The target is YdaS, the antitoxin of the YdaST toxin-antitoxin system from Pseudoalteromonas. The site is a largely helical patch with adjoining loops, and the binder is a nanobody.

Target sequence: MIILEICPPSKKLYNTVRAAYAFKGDSLNKACEKIGVAPQNARQALHGAWAGEKAKQCVDQILEDCGLNSQGV

Starting nanobody: EVQLVESGGGLVQTGDSLRLSCAASGSTSGISIMAWFRQAPGKQRELVARVESGEPPLYADFAKVRFTISRDTAKQTVYLQMSSLRPEDTAVYYCAVMANLDAYWGQGTQVTVSS

Every structure and binding outcome here comes from computation, not from experiment. Residues are numbered sequentially along each chain, without an antibody numbering scheme.

At the start, the target's F23 is surrounded by binder residues I33, A35, F37, A96, M98 and W105, and the binder's R50 hydrogen-bonds to its backbone. Each step alters the best design so far and is compared with it.

## Step 1: M98F

What happens when the binder's M98, a CDR3 residue resting on target F23, becomes phenylalanine?

The substitution is predicted to stabilize the complex and is carried forward. F98 reaches target A19 and L68 as well as F23. Binder L101 gains packing against target T16, while binder W105 loses its contact with F23. The broad, rigid ring probably fills this nonpolar space better than flexible methionine.

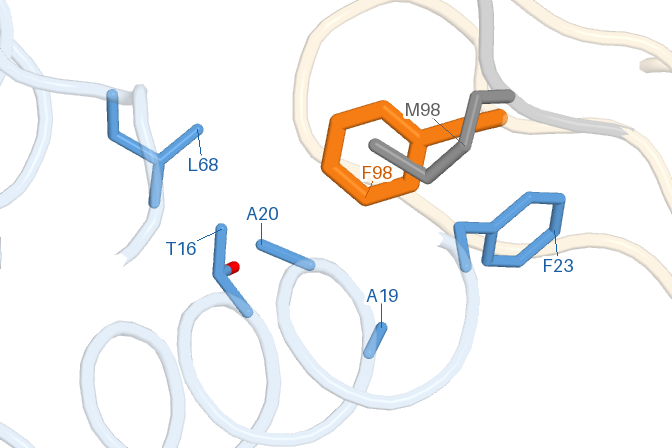
M98F, with the old side chain in gray, the new one in orange, and target T16, A19, A20, F23 and L68 in blue. Each close-up shows one of several predicted models, with close polar atoms joined by dashes; some don't hold up in repeat predictions, and the text doesn't count them.

## Step 2: I33V and L58R

Binder I33 in CDR1 lies against target F23, and binder L58 in CDR2 grazes target K24. What do I33V and L58R do together?

Predicted stability is essentially unchanged, and neither is kept. V33 still meets F23, while R58 has no lasting target contact. The shorter valine seems sufficient to preserve the packing.

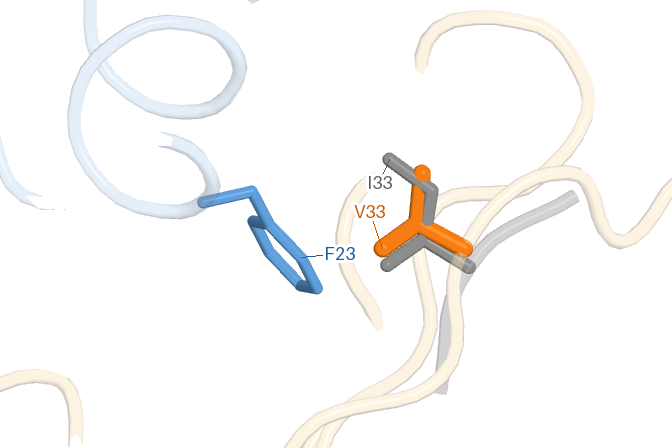
I33V beside target F23.

## Step 3: F98V

How does valine fare in place of binder F98, which touches target A19, F23 and L68?

F98V is predicted to destabilize the complex severely, so F98 stays. No reliable bound arrangement emerges. A short, branched side chain presumably cannot span the surface that the ring covers.

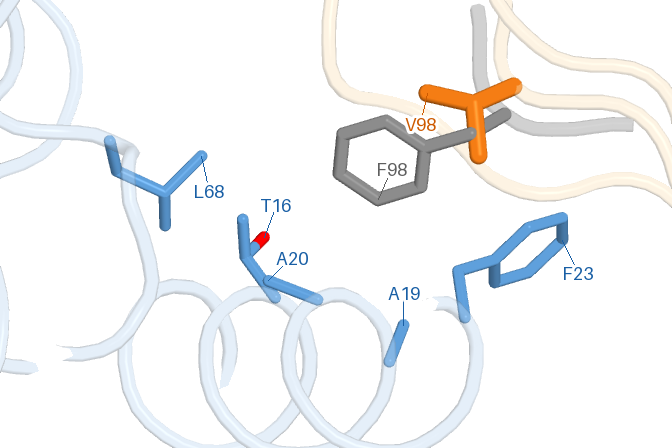
F98V laid onto the earlier pose, with target T16, A19, A20, F23 and L68.

## Step 4: L101T and D102F

In the binder's CDR3, L101 contacts target I3, I6 and T16, with a backbone hydrogen bond to T16, and D102 forms a salt bridge with target K12. What follows from L101T with D102F?

Strong destabilization of the complex is predicted, and the pair is dropped. The binder cannot be placed with confidence. Losing leucine's nonpolar bulk or adding a ring beside the lysine could be responsible, but the effects cannot be separated.

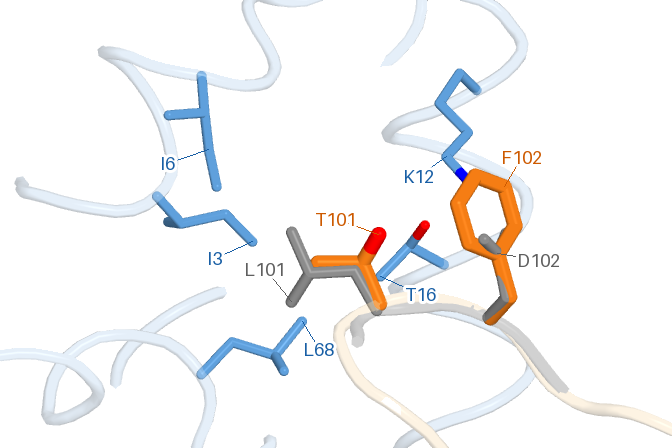
L101T and D102F laid onto the earlier pose, with target I3, I6, K12, T16 and L68.

## Step 5: F98T

What if binder F98, set against target A19, F23 and L68, becomes threonine?

This is predicted to greatly destabilize the complex and is not kept. The binding geometry becomes uncertain. Threonine is as short as valine and adds a hydroxyl, probably a poor match for these nonpolar neighbors.

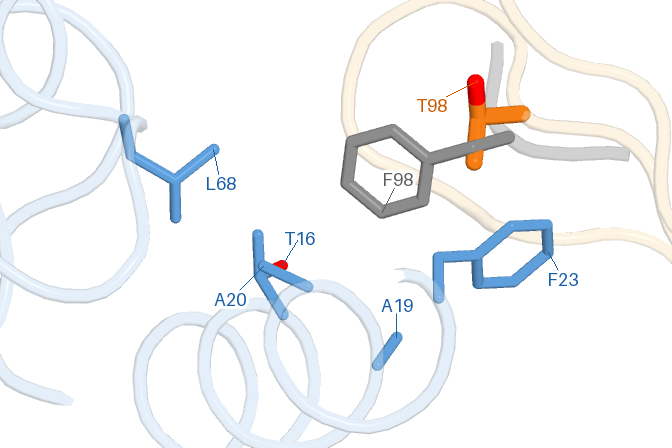
F98T laid onto the earlier pose, near target A19, F23 and L68.

## Step 6: E52R and E55R

Neither E52 nor E55, in the binder's CDR2, touches the target consistently. What comes of turning both into arginine?

Together they are predicted to stabilize the complex, and both are adopted. R52 hydrogen-bonds to the backbone of target V73, R55 brushes target Q71, and binder L58 settles against target K24. The target chain ends at V73, so trading negative charges for long hydrogen-bond donors may suit its terminus. Neither substitution can be credited alone.

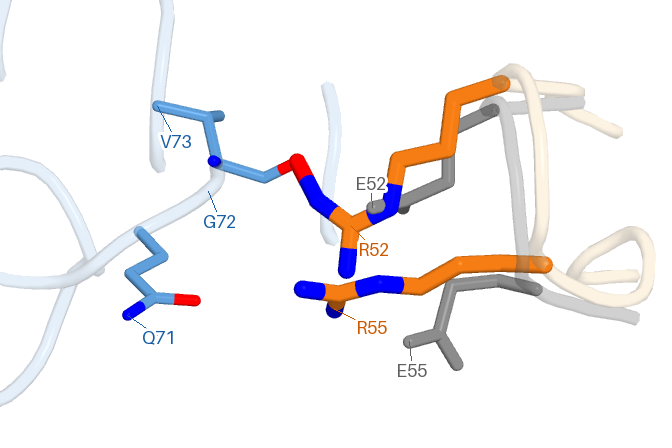
E52R and E55R with target Q71, G72 and V73.

## Step 7: F98M and L101Y

Binder F98 covers target A19, F23 and L68, while binder L101 meets target I3, I6 and T16. How does the design respond to F98M with L101Y?

The pair is predicted to destabilize the complex and is set aside. M98 retains A19 and F23 but loses L68. Y101 touches I3, I6 and L68, keeping the backbone hydrogen bond to T16 but not the packing there. Step 1 suggests that losing F98 contributes, leaving tyrosine's own effect unclear.

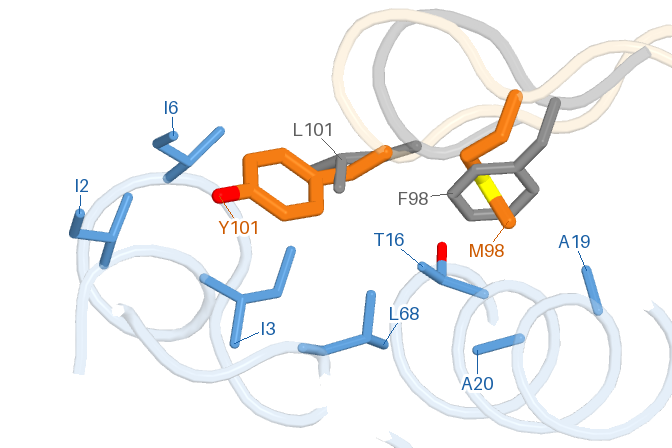
F98M and L101Y among target I3, I6, T16, A19 and L68.

## Step 8: R55A

Binder R55 only skims target Q71. What does alanine do there?

The complex is expected to be about as stable as before, and R55 remains. A55 makes no persistent contact, which suggests that this arginine adds little while R52 is present.

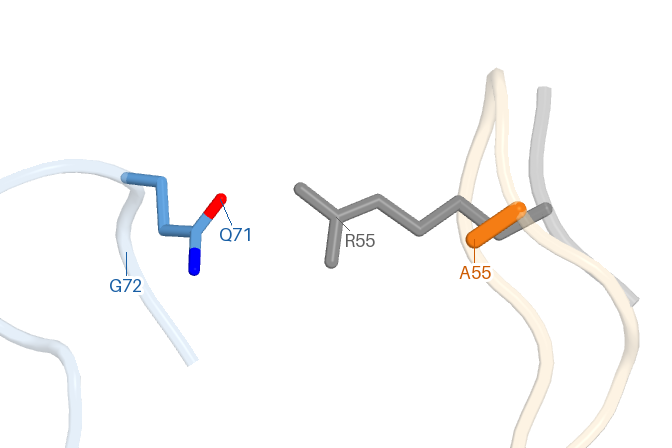
R55A near target Q71 and G72.

## Step 9: I33P

Binder I33 now touches target F23 and V73. What is the effect of proline here?

I33P is predicted to stabilize the complex and joins the best design so far. P33 keeps both partners, and binder R50 now also packs against F23. Proline restricts the backbone, so it may hold CDR1 in a shape that fits around the target's ring.

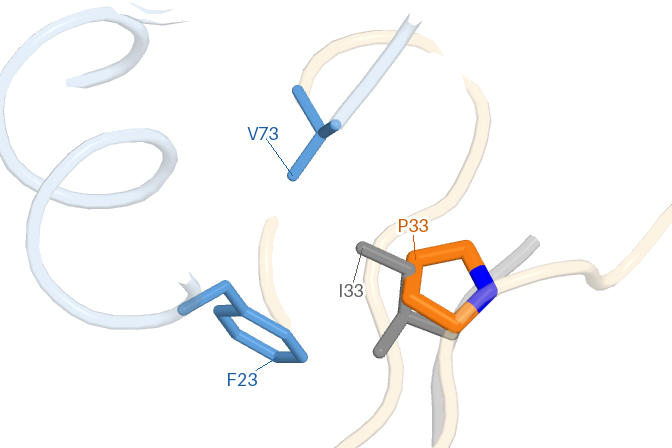
I33P beside target F23 and V73.

## Step 10: R52G

By now, binder R52 only lightly touches target Q71, G72 and V73. What if glycine replaces it?

The prediction shows little change in stability, so R52 is retained. G52 grazes V73, binder R55 gains a hydrogen bond to the G72 backbone, and binder R50 loses its bond to the backbone of target F23. These shifts may offset each other. Together with step 8, this suggests that either one arginine suffices or step 6 helped mainly by removing glutamates.

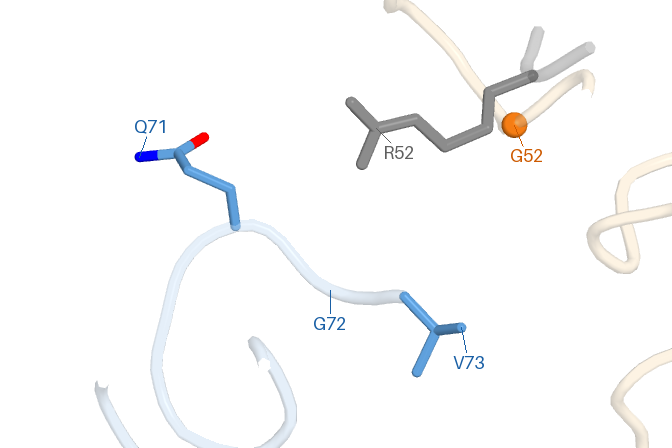
R52G with target Q71, G72 and V73.

## Step 11: A96R

Binder A96, at the base of CDR3, sits against target F23. How does arginine fare there?

A large destabilization of the complex is predicted, and alanine stays. No dependable pose is found. A long, charged side chain probably crowds the space that F23 occupies.

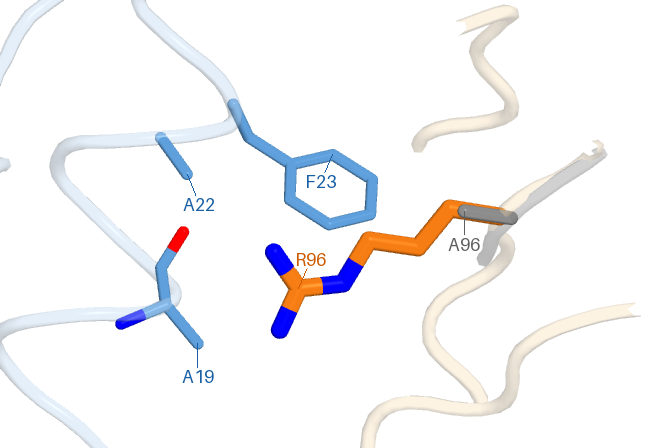
A96R laid onto the earlier pose, with target A19, A22 and F23.

## Step 12: A96L and F98M

Binder A96 and F98 both touch target F23, and F98 also reaches target A19, L68 and V73. What do A96L and F98M bring?

They are predicted to destabilize the complex sharply, and neither is kept. The binder's placement is unresolved. Earlier designs with M98 held a defined pose, so crowding by leucine is a plausible cause, though it is not tested alone.

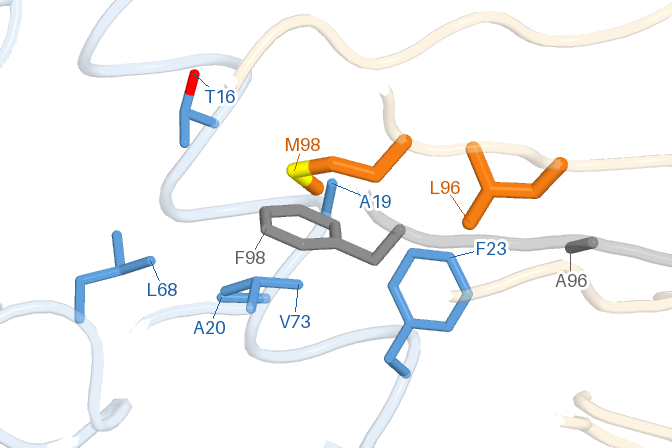
A96L and F98M among target A19, F23, L68 and V73.

## Step 13: P33S and V97W

Binder P33 rests on target F23 and V73, while V97 in CDR3 scarcely reaches F23. What happens with P33S and V97W?

The combination is predicted to greatly destabilize the complex and is discarded. There is no trustworthy pose to explain why. Serine may loosen CDR1, or the bulky tryptophan may distort the base of CDR3.

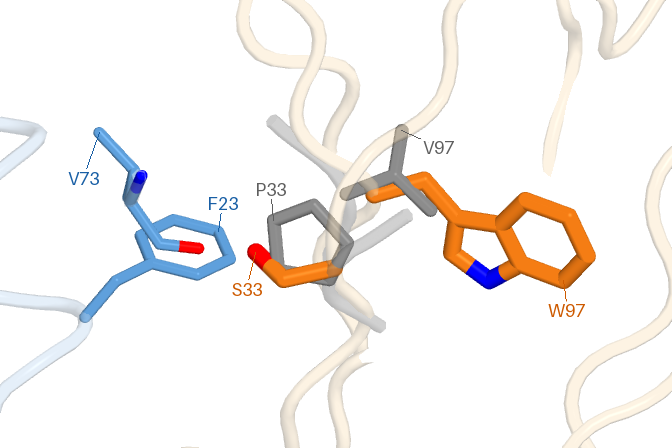
P33S and V97W laid onto the earlier pose, with target F23 and V73.

## Step 14: R50Y and A103Y

Binder R50 in CDR2 lies along target F23 and hydrogen-bonds to its backbone, while A103 in CDR3 brushes target A19 and F23. What if both become tyrosine?

The complex is predicted to be heavily destabilized, so both original residues stay. No clear binding mode remains. Either new ring could intrude on the space around F23, and tyrosine is unlikely to reproduce arginine's interactions.

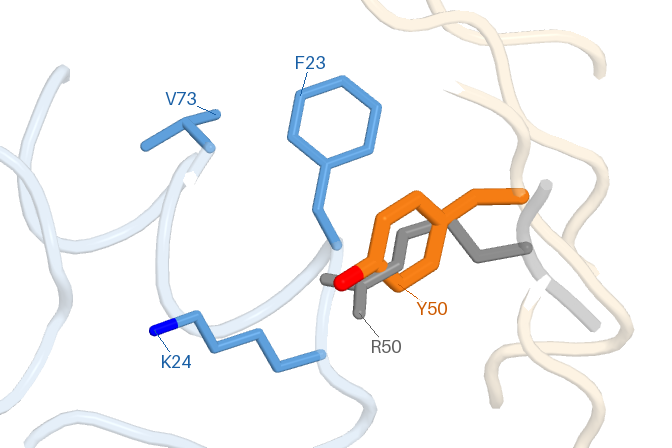
R50Y with target F23, K24 and V73.

## Step 15: A96T and L101W

Binder A96 contacts target F23, and binder L101 contacts target I6 and T16. Where do A96T and L101W lead?

They are predicted to strongly destabilize the complex and are dropped. T96 still meets F23, and W101 touches target I3, I6 and L68 while keeping the backbone hydrogen bond to T16. Elsewhere, the binder loses P33's contact with target V73, R50's hydrogen bond to F23, and L58's contact with target K24. Added bulk at either position may shift the binder and loosen these other contacts.

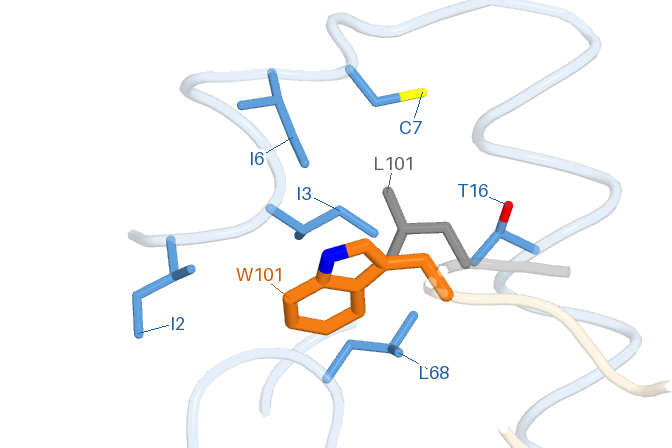
L101W among target I3, I6, T16 and L68.

## Step 16: G30S and D102N

Binder G30 in CDR1 has no regular target contact, and binder D102 pairs with target K12. What results from G30S with D102N?

The pair is predicted to stabilize the complex and is carried forward. Neither new residue touches the target steadily, the salt bridge disappears, and binder P33 loses target V73. The contacts do not explain the gain, and either substitution could be its source.

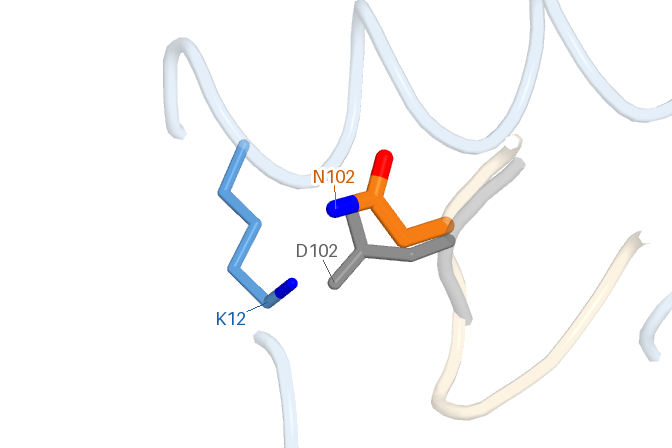
D102N beside target K12.

## Step 17: F98P

Binder F98 now spans target A19, A20, F23, L68 and V73. What does proline do in its place?

F98P is predicted to destabilize the complex severely and is rejected. The modelled pose is unreliable. Proline removes the aromatic surface and a backbone hydrogen-bond donor, probably harming both the packing and the shape of CDR3.

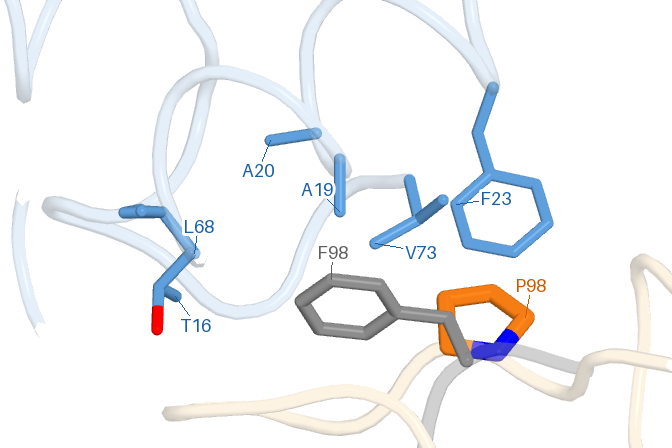
F98P with target A19, A20, F23, L68 and V73.

## Step 18: R50E

Binder R50 both packs against target F23 and bonds to its backbone. How does glutamate compare?

Marked destabilization of the complex is predicted, and R50 stays. The binder has no convincing placement. Glutamate cannot donate arginine's hydrogen bond, but that bond is lost without penalty in step 10, so lost packing or the reversed charge probably matters too.

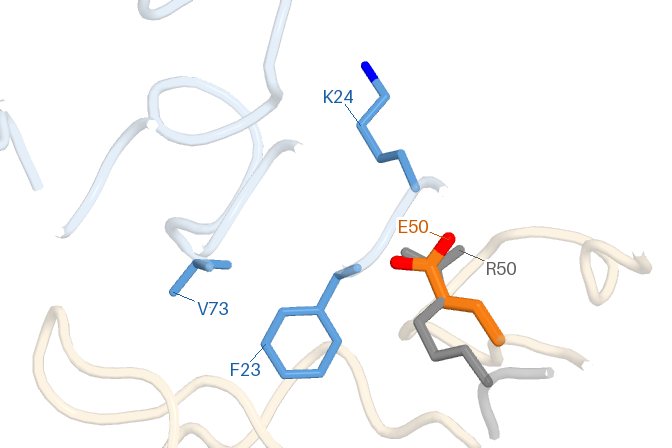
R50E with target F23, K24 and V73.

## What does this target want from a binder?

The best design overall comes from step 16. It carries G30S, I33P, E52R, E55R, M98F and D102N, and is predicted to form a far more stable complex than the starting nanobody.

Final sequence: EVQLVESGGGLVQTGDSLRLSCAASGSTSSISPMAWFRQAPGKQRELVARVRSGRPPLYADFAKVRFTISRDTAKQTVYLQMSSLRPEDTAVYYCAVFANLNAYWGQGTQVTVSS

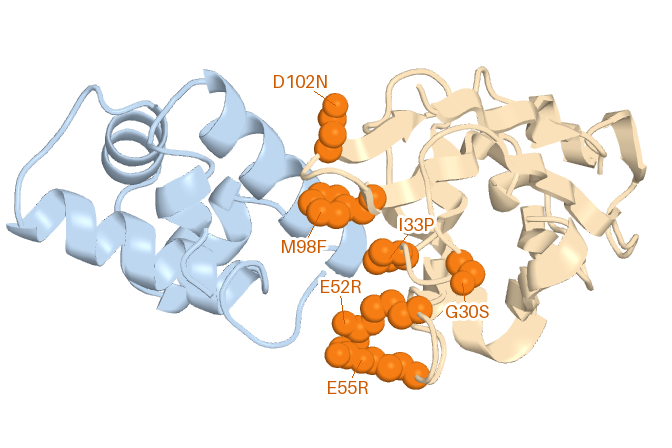
The final complex, with the target in pale blue, the binder in pale orange, and side chains that differ from the start as orange spheres.

The predictions favor a close-fitting pocket around target F23, built from binder P33, A35, F37, R50, A96 and F98. Phenylalanine is the best residue tried at 98, where it also covers target A19, A20, L68 and V73. Proline is favored at 33, a small alanine at 96, and arginine at 50.

Around this core, binder L101 offers a medium-sized nonpolar side chain to target I6 and T16, and binder L47 and L58 rest on target G25 and K24, respectively. Arginines at binder positions 52 and 55 are favored over the glutamate pair, though either can be replaced singly with little predicted effect. The salt bridge to target K12 appears dispensable.

The predictions argue against short side chains or proline at binder position 98, added bulk at 96, and glutamate at 50. Replacing L101 or putting tyrosine at 50 also calls for caution, though that evidence, like the evidence for leucine and threonine at 96, comes only from paired substitutions.